# Designing a minibinder against a bacterial sugar epimerase

The target was a bacterial sugar epimerase.

Target sequence: MSGPRLIPGGLHRDARGEVRFVNDFGLEGVDRFYAVSPATVGEVRGWVGHLREAKWFFVTRGVIEVGVVRPKVWGQVSANDEIQRFRLDADHPAILEVPPGHYTGSVARTGGAILLVFSTGKMADAKTDDFRMPSVAWEISE

Starting binder: QVDATSPEEIRRLFESFMKAFKAEARKSKKAKRVYSIEFKIRGNGSPLTFRIKLKIDEEMLDLMTQIMRAKFTKRGYSFSYKIKKIQ

A model of the two together, with the target as the first chain:
């Protein structure tokens, strides 16, 4: 079973502005996307898990940390669950790819951050593949 | 590593977790009941006992106790609880 990984991208900046890109992410399998604008710096949003859906995370503004957990038992919390932490920084563009079988949570580290989330699966299937855990289930803090 | 002998740490952690769980419980739209619960948490010294009343749905209560057990045992503390009354 694959774990989460970063797909690195780049940033081009000149007098006319900026272009953020991730050329190695071709949107294969993406069926939906949405944007999240967290209201509060430091507040953990999560945890959301999927057994069939994959997700890709991309920050277009600011900094968001994403925690990724494959718990020992799905739907439960144990002391030896491990969290993988990824800092997504608009100044160092990258896609975070999260396979099925993981919970994710996020926390904004800067005000005004914007996170794009791409996902697989149809809306009808999404209703049966949406698992939630309290924000305190796992700790993202460094 | 934090020393497992600090009653002050246990009180601070318990209060912090309880505040967070009360906030999470308020978000739930499921049917809630009032639970009178006794918690016992111990490091090296005498156990600390916490007695609380909590209005919470059964699913969130189960998750709360799982999460608290994980957090305290990860820090080397023992954790147990008993539901004294359900209203």
């Amino acid at each position: 079973m694959s774990g989460p990984r970063l797909i690195p991208g780049g940033l081009h900046r000149d007098a006319r502005g900026e272009v953020r890109f991730v050329n190695d992410f071709g949107l294969e399998g993406v069926d939906r996307f949405y944007a999240v604008s967290p209201a509060t710096v430091g507040e953990v949003r999560g945890w959301v898990g999927h057994l069939r859906e994959a997700k890709w995370f991309f920050v277009t503004r600011g900094v968001i940390e994403v925690g990724v957990v494959r718990p020992k038992v799905w739907g439960q919390v144990s002391a030896n669950d491990e969290i993988q932490r990824f800092r997504l920084d608009a100044d160092h563009p990258a896609i975070l790819e999260v396979p099925p079988g993981h919970y994710t949570g996020s926390v904004a580290r800067t005000g005004g951050a914007i996170l794009l989330v791409f996902s697989t699966g149809k809306m009808a299937d999404a209703k049966t593949d949406d698992f939630r855990m309290p924000s305190v289930a796992w700790e993202i803090s460094e | 590593q934090v020393d497992a002998t600090s009653p002050e740490e246990i009180r601070r952690l318990f209060e912090s977790f309880m505040k967070a769980f009360k906030a999470e419980a308020r978000k739930s739209k499921k049917a809630k009941r009032v639970y009178s619960i006794e918690f016992k948490i111990r490091g090296n010294g005498s156990p600390l006992t916490f007695r609380i009343k909590l209005k919470i749905d059964e699913e969130m209560l189960d998750l709360m106790t799982q999460i608290m057990r994980a957090k305290f045992t990860k820090r080397g503390y023992s954790f147990s609880y008993k539901i004294k009354k359900i209203q």

Every structure and binding effect described here was predicted by computation, not measured.

## The binder's two helices

The first change, E24L, replaced a glutamate in the binder's first helix that lay against target Pro134 and hydrogen-bonded to Ser135. Built from the starting design, the variant was predicted to be the weaker binder and was set aside. It could not be placed reliably on the target. Leucine's side chain cannot hydrogen-bond, which may have contributed.

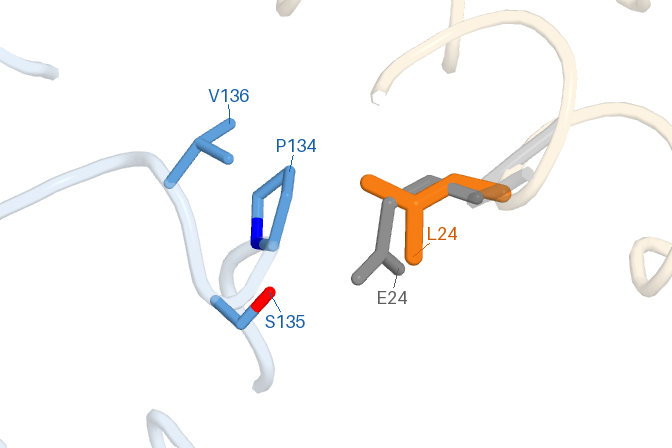
E24L near target Pro134, Ser135 and Val136, with the old side chain gray, the new one orange and target residues blue. Dashes in these pictures mark polar contacts in a single prediction; the description keeps to bonds found in a majority of the models.

I67L altered a second-helix residue nestled among target Val77, Pro134, Val136 and Ala137. Its computed effect was to weaken binding, and it was dropped. No dependable pose emerged. Leucine branches farther from the backbone than isoleucine, so shape may have mattered more than hydrophobicity here.

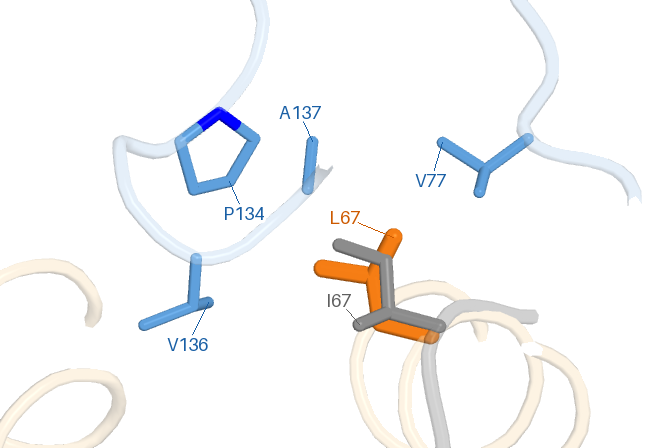
I67L beside target Val77, Pro134, Val136 and Ala137.

K74W replaced a second-helix lysine that only grazed target Ala79. The change appeared detrimental to predicted binding, so the starting design remained the current lead. The binding mode was uncertain, but a bulky, uncharged ring may have been a poor substitute for a flexible, positive side chain.

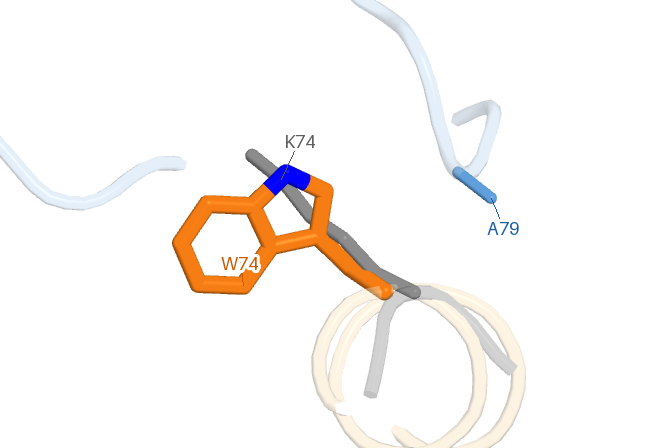
K74W beside target Ala79.

K71M removed a second-helix lysine that hydrogen-bonded to the backbone of target Val136 and lay against Glu139, forming a salt bridge. Judged against the current lead, the variant's modelled hold was firmer, and it became the lead. Met71 only brushed Glu139, but binder Phe17 now reached Val136, while Phe21 shifted from Val136 to Pro134. Better nonpolar packing probably outweighed the lost polar bonds, which often contribute little when water competes for them.

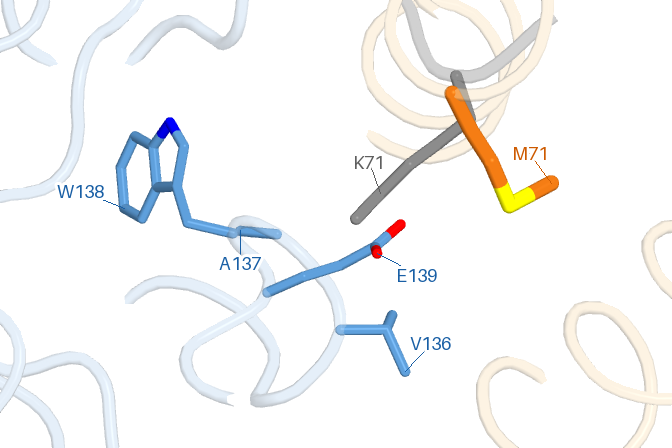
K71M beside target Val136, Ala137, Trp138 and Glu139.

## Around target Pro134 and Val136

E24I again replaced the binder glutamate that touched target Pro134 and bonded to Ser135. With isoleucine swapped in, the design was expected to bind more weakly than the current lead and was not kept. Ile24 contacted Pro134 and Val136, but this packing apparently did not repay the lost hydrogen bond.

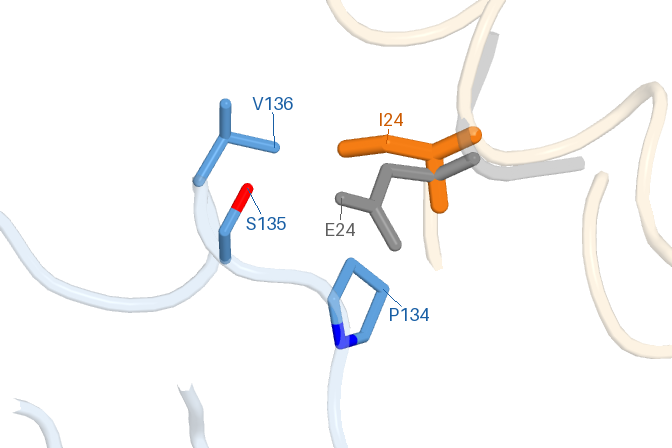
E24I beside target Pro134, Ser135 and Val136.

The next variant combined E24F, I67T and K74R. Binder Glu24 had engaged target Pro134 and Ser135, Ile67 had touched Val77, Pro134, Val136 and Ala137, and Lys74 had skimmed Ala79 and Asp81. The variant was predicted to be the stronger binder and became the current lead.

Phe24 spread across target Arg132, Met133 and Pro134, while the smaller Thr67 retained Val136 and Ala137. Arg74 rested on Ala79 and hydrogen-bonded to the backbone of Ala137, and binder Thr73 also reached Ala79. The broad ring and new hydrogen bond were plausible gains, but no single change could be credited.

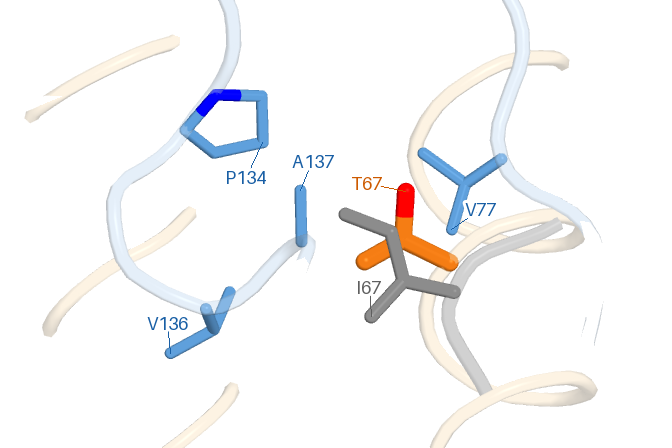
I67T beside target Val77, Pro134, Val136 and Ala137.

F24A removed the binder ring covering target Arg132, Met133 and Pro134. It weakened computed binding sharply and was discarded. The model found no convincing placement. A methyl group cannot span that surface, suggesting that the ring had become an important anchor.

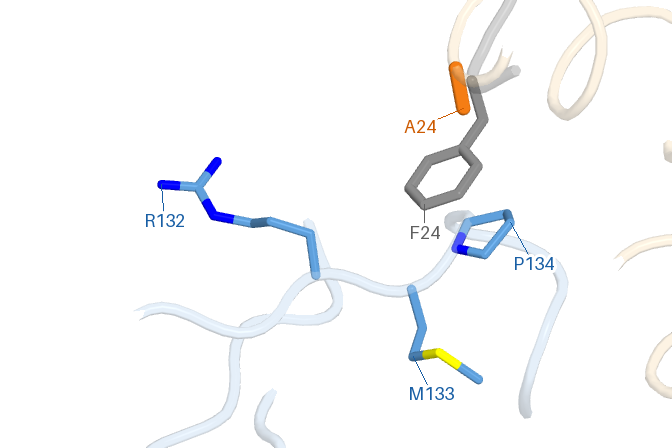
F24A beside target Arg132, Met133 and Pro134.

## The target loop from Gln76 to Ala79

Q66S shortened a second-helix glutamine that leaned on target Gln76 and hydrogen-bonded to the backbone of Val77. It appeared harmful to predicted binding, and Gln66 stayed. Ser66 made only glancing contact with Val77, although binder Thr67 now packed there. Serine was probably too short to supply the same bond.

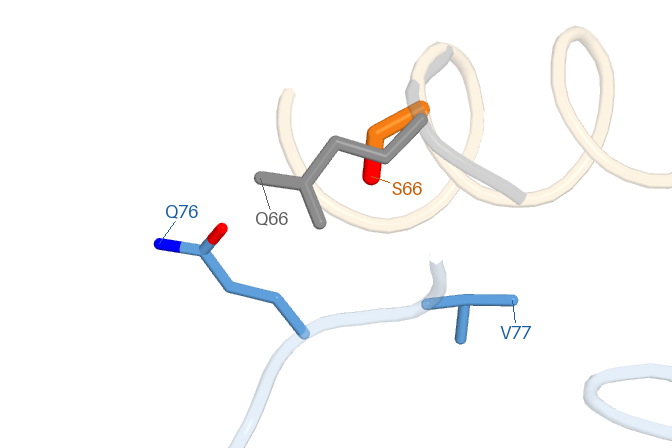
Q66S beside target Gln76 and Val77.

R74Q replaced the binder arginine that touched target Ala79 and bonded to the Ala137 backbone. The variant's modelled grip was far looser than the current lead's, and it was abandoned. Its pose was unresolved. Glutamine is shorter and neutral, so the position may have needed arginine's reach, its charge near target Glu139, or both.

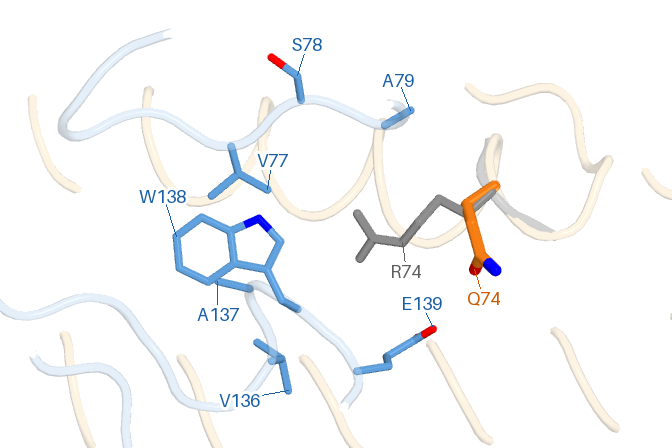
R74Q, with the variant laid onto the earlier design's pose, near target Ala79, Ala137 and Glu139.

Q66Y returned to the binder glutamine that engaged target Gln76 and Val77. Swapping in tyrosine gave a much weaker predicted binder, leaving the lead unchanged. Tyr66 still touched Gln76 but lacked the backbone hydrogen bond. Binder Thr67 moved from Val136 to Val77, and Thr73 lost Ala79, suggesting that the ring also disturbed the helix's seating.

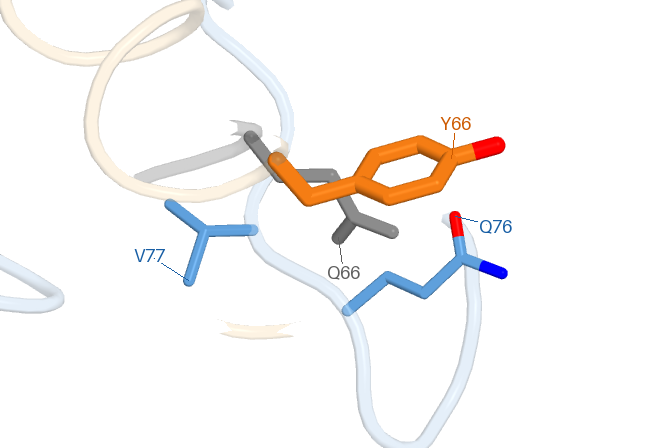
Q66Y beside target Gln76 and Val77.

## The first helix and its second-helix neighbors

A20V enlarged a first-helix alanine that lightly touched target Ser135 and Val136. The variant was computed to be by far the weaker binder and was rejected. It adopted a different pose, with Val20 against target Pro100. The original arrangement may have had no room for a larger side chain.

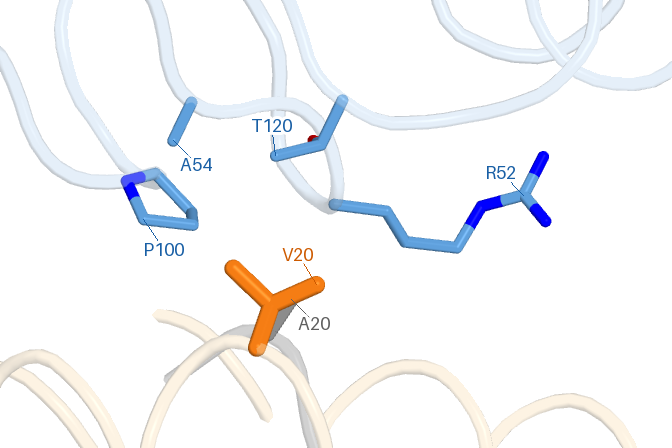
A20V, with the old binder laid onto the new pose, near target Arg52, Ala54, Pro100 and Thr120.

A20L, F24L and A70G were made together. Binder Ala20 had bordered target Ser135 and Val136, Phe24 had covered Arg132 through Pro134, and Ala70, in the second helix, had sat against Ser78 and Ala79. The combination greatly weakened predicted binding and was not retained. No trustworthy complex formed in the model. Crowding at position 20, loss of the ring and glycine's tendency to destabilize helices were all possible causes that could not be separated.

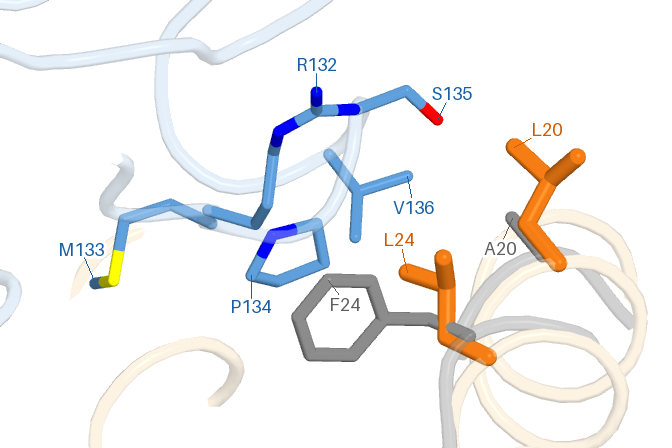
F24L and A20L, with the variant laid onto the earlier design's pose, near target Arg132 through Val136.

## The second helix across both target loops

Q66F substituted another ring for the binder glutamine contacting target Gln76 and the Val77 backbone. It appeared severely detrimental to modelled binding and was dropped. Phe66 kept only Gln76, while binder Thr67 traded Val136 for Val77 and Thr73 left Ala79, just as with tyrosine. All three replacements lost the backbone hydrogen bond, which pointed to that bond as glutamine's advantage.

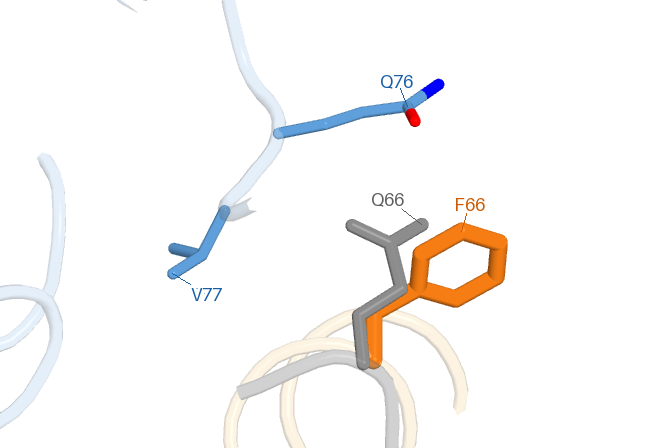
Q66F beside target Gln76 and Val77.

A70L enlarged the binder alanine facing target Ser78 and Ala79. Relative to the current lead, the predicted hold was looser, so alanine remained. Leu70 kept those partners and added Val77, but binder Gln66 stopped packing against Gln76, and both Thr73 and Arg74 lost Ala79. The extra bulk probably propped the helix away from the loop.

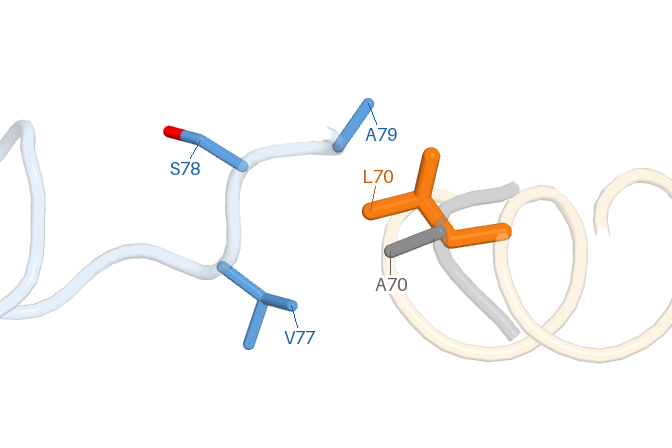
A70L beside target Val77, Ser78 and Ala79.

Another variant carried F21Y, F24W and A70L. Binder Phe21 had touched target Pro134, Phe24 had spanned Arg132 through Pro134, and Ala70 had met Ser78 and Ala79. With these swaps, the design was expected to bind far more weakly and was discarded. Its position on the target was uncertain. All three changes added bulk, and A70L had been unfavorable alone, but the contribution of each ring change remained unknown.

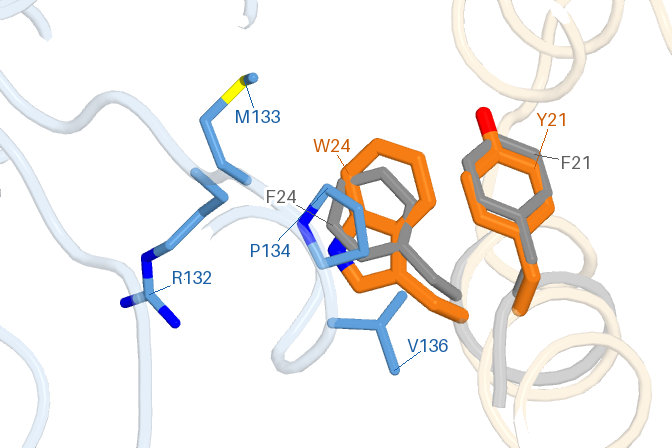
F24W and F21Y near target Arg132, Met133, Pro134 and Val136.

M71F replaced the binder methionine that had only slight contact with target Glu139. The variant was predicted to be the stronger binder and became the lead. Phe71 settled against Val136, which binder Phe17 and Thr67 also touched. The ring probably helped enclose this nonpolar side chain.

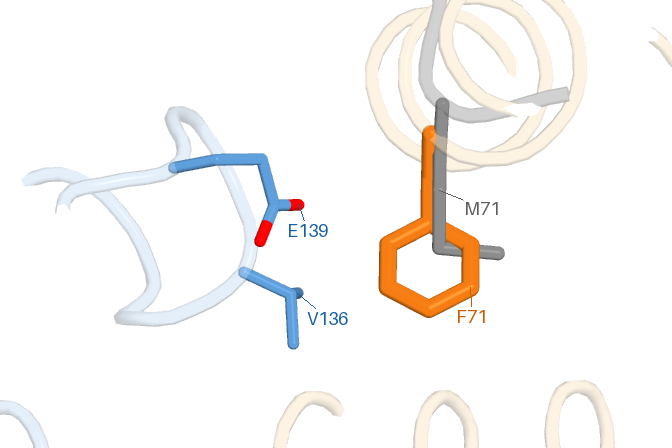
M71F beside target Val136 and Glu139.

## The whole interface

The M71F variant was the best design overall. It differed from the start by E24F, I67T, K71F and K74R, had a confidently modelled interface, and was predicted to bind far more strongly.

Final binder: QVDATSPEEIRRLFESFMKAFKAFARKSKKAKRVYSIEFKIRGNGSPLTFRIKLKIDEEMLDLMTQTMRAFFTRRGYSFSYKIKKIQ

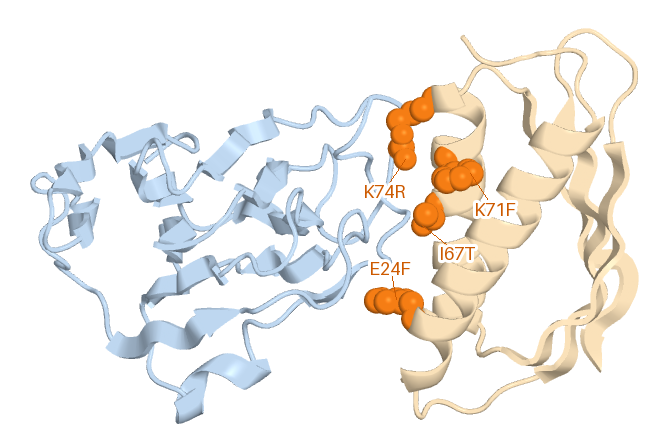
The final complex, with the target pale blue, the binder pale orange and side chains that differ from the start as orange spheres.

The predictions favored nonpolar cover over the target stretch from Arg132 to Ala137. Binder Phe24 spanned Arg132 through Pro134, supported by Phe21 on Pro134 and Leu63 on Met133. Phe17 and Phe71 flanked Val136, with position 71 favoring phenylalanine over methionine, and methionine over lysine. Thr67, branched near the backbone like the original isoleucine, fitted against Val136 and Ala137, although its benefit was never isolated.

The favored polar side chains were long enough to reach the target's backbone: binder Gln66 bonded to Val77, and Arg74 to Ala137. In the final model, binder Arg74 and Arg75 also formed salt bridges with target Glu139. Where the helices approached closely, at binder positions 20 and 70, the predictions preferred alanine. They argued against adding bulk at those two positions, stripping the ring from position 24, putting leucine at 67, or giving up the backbone hydrogen bonds at 66 and 74.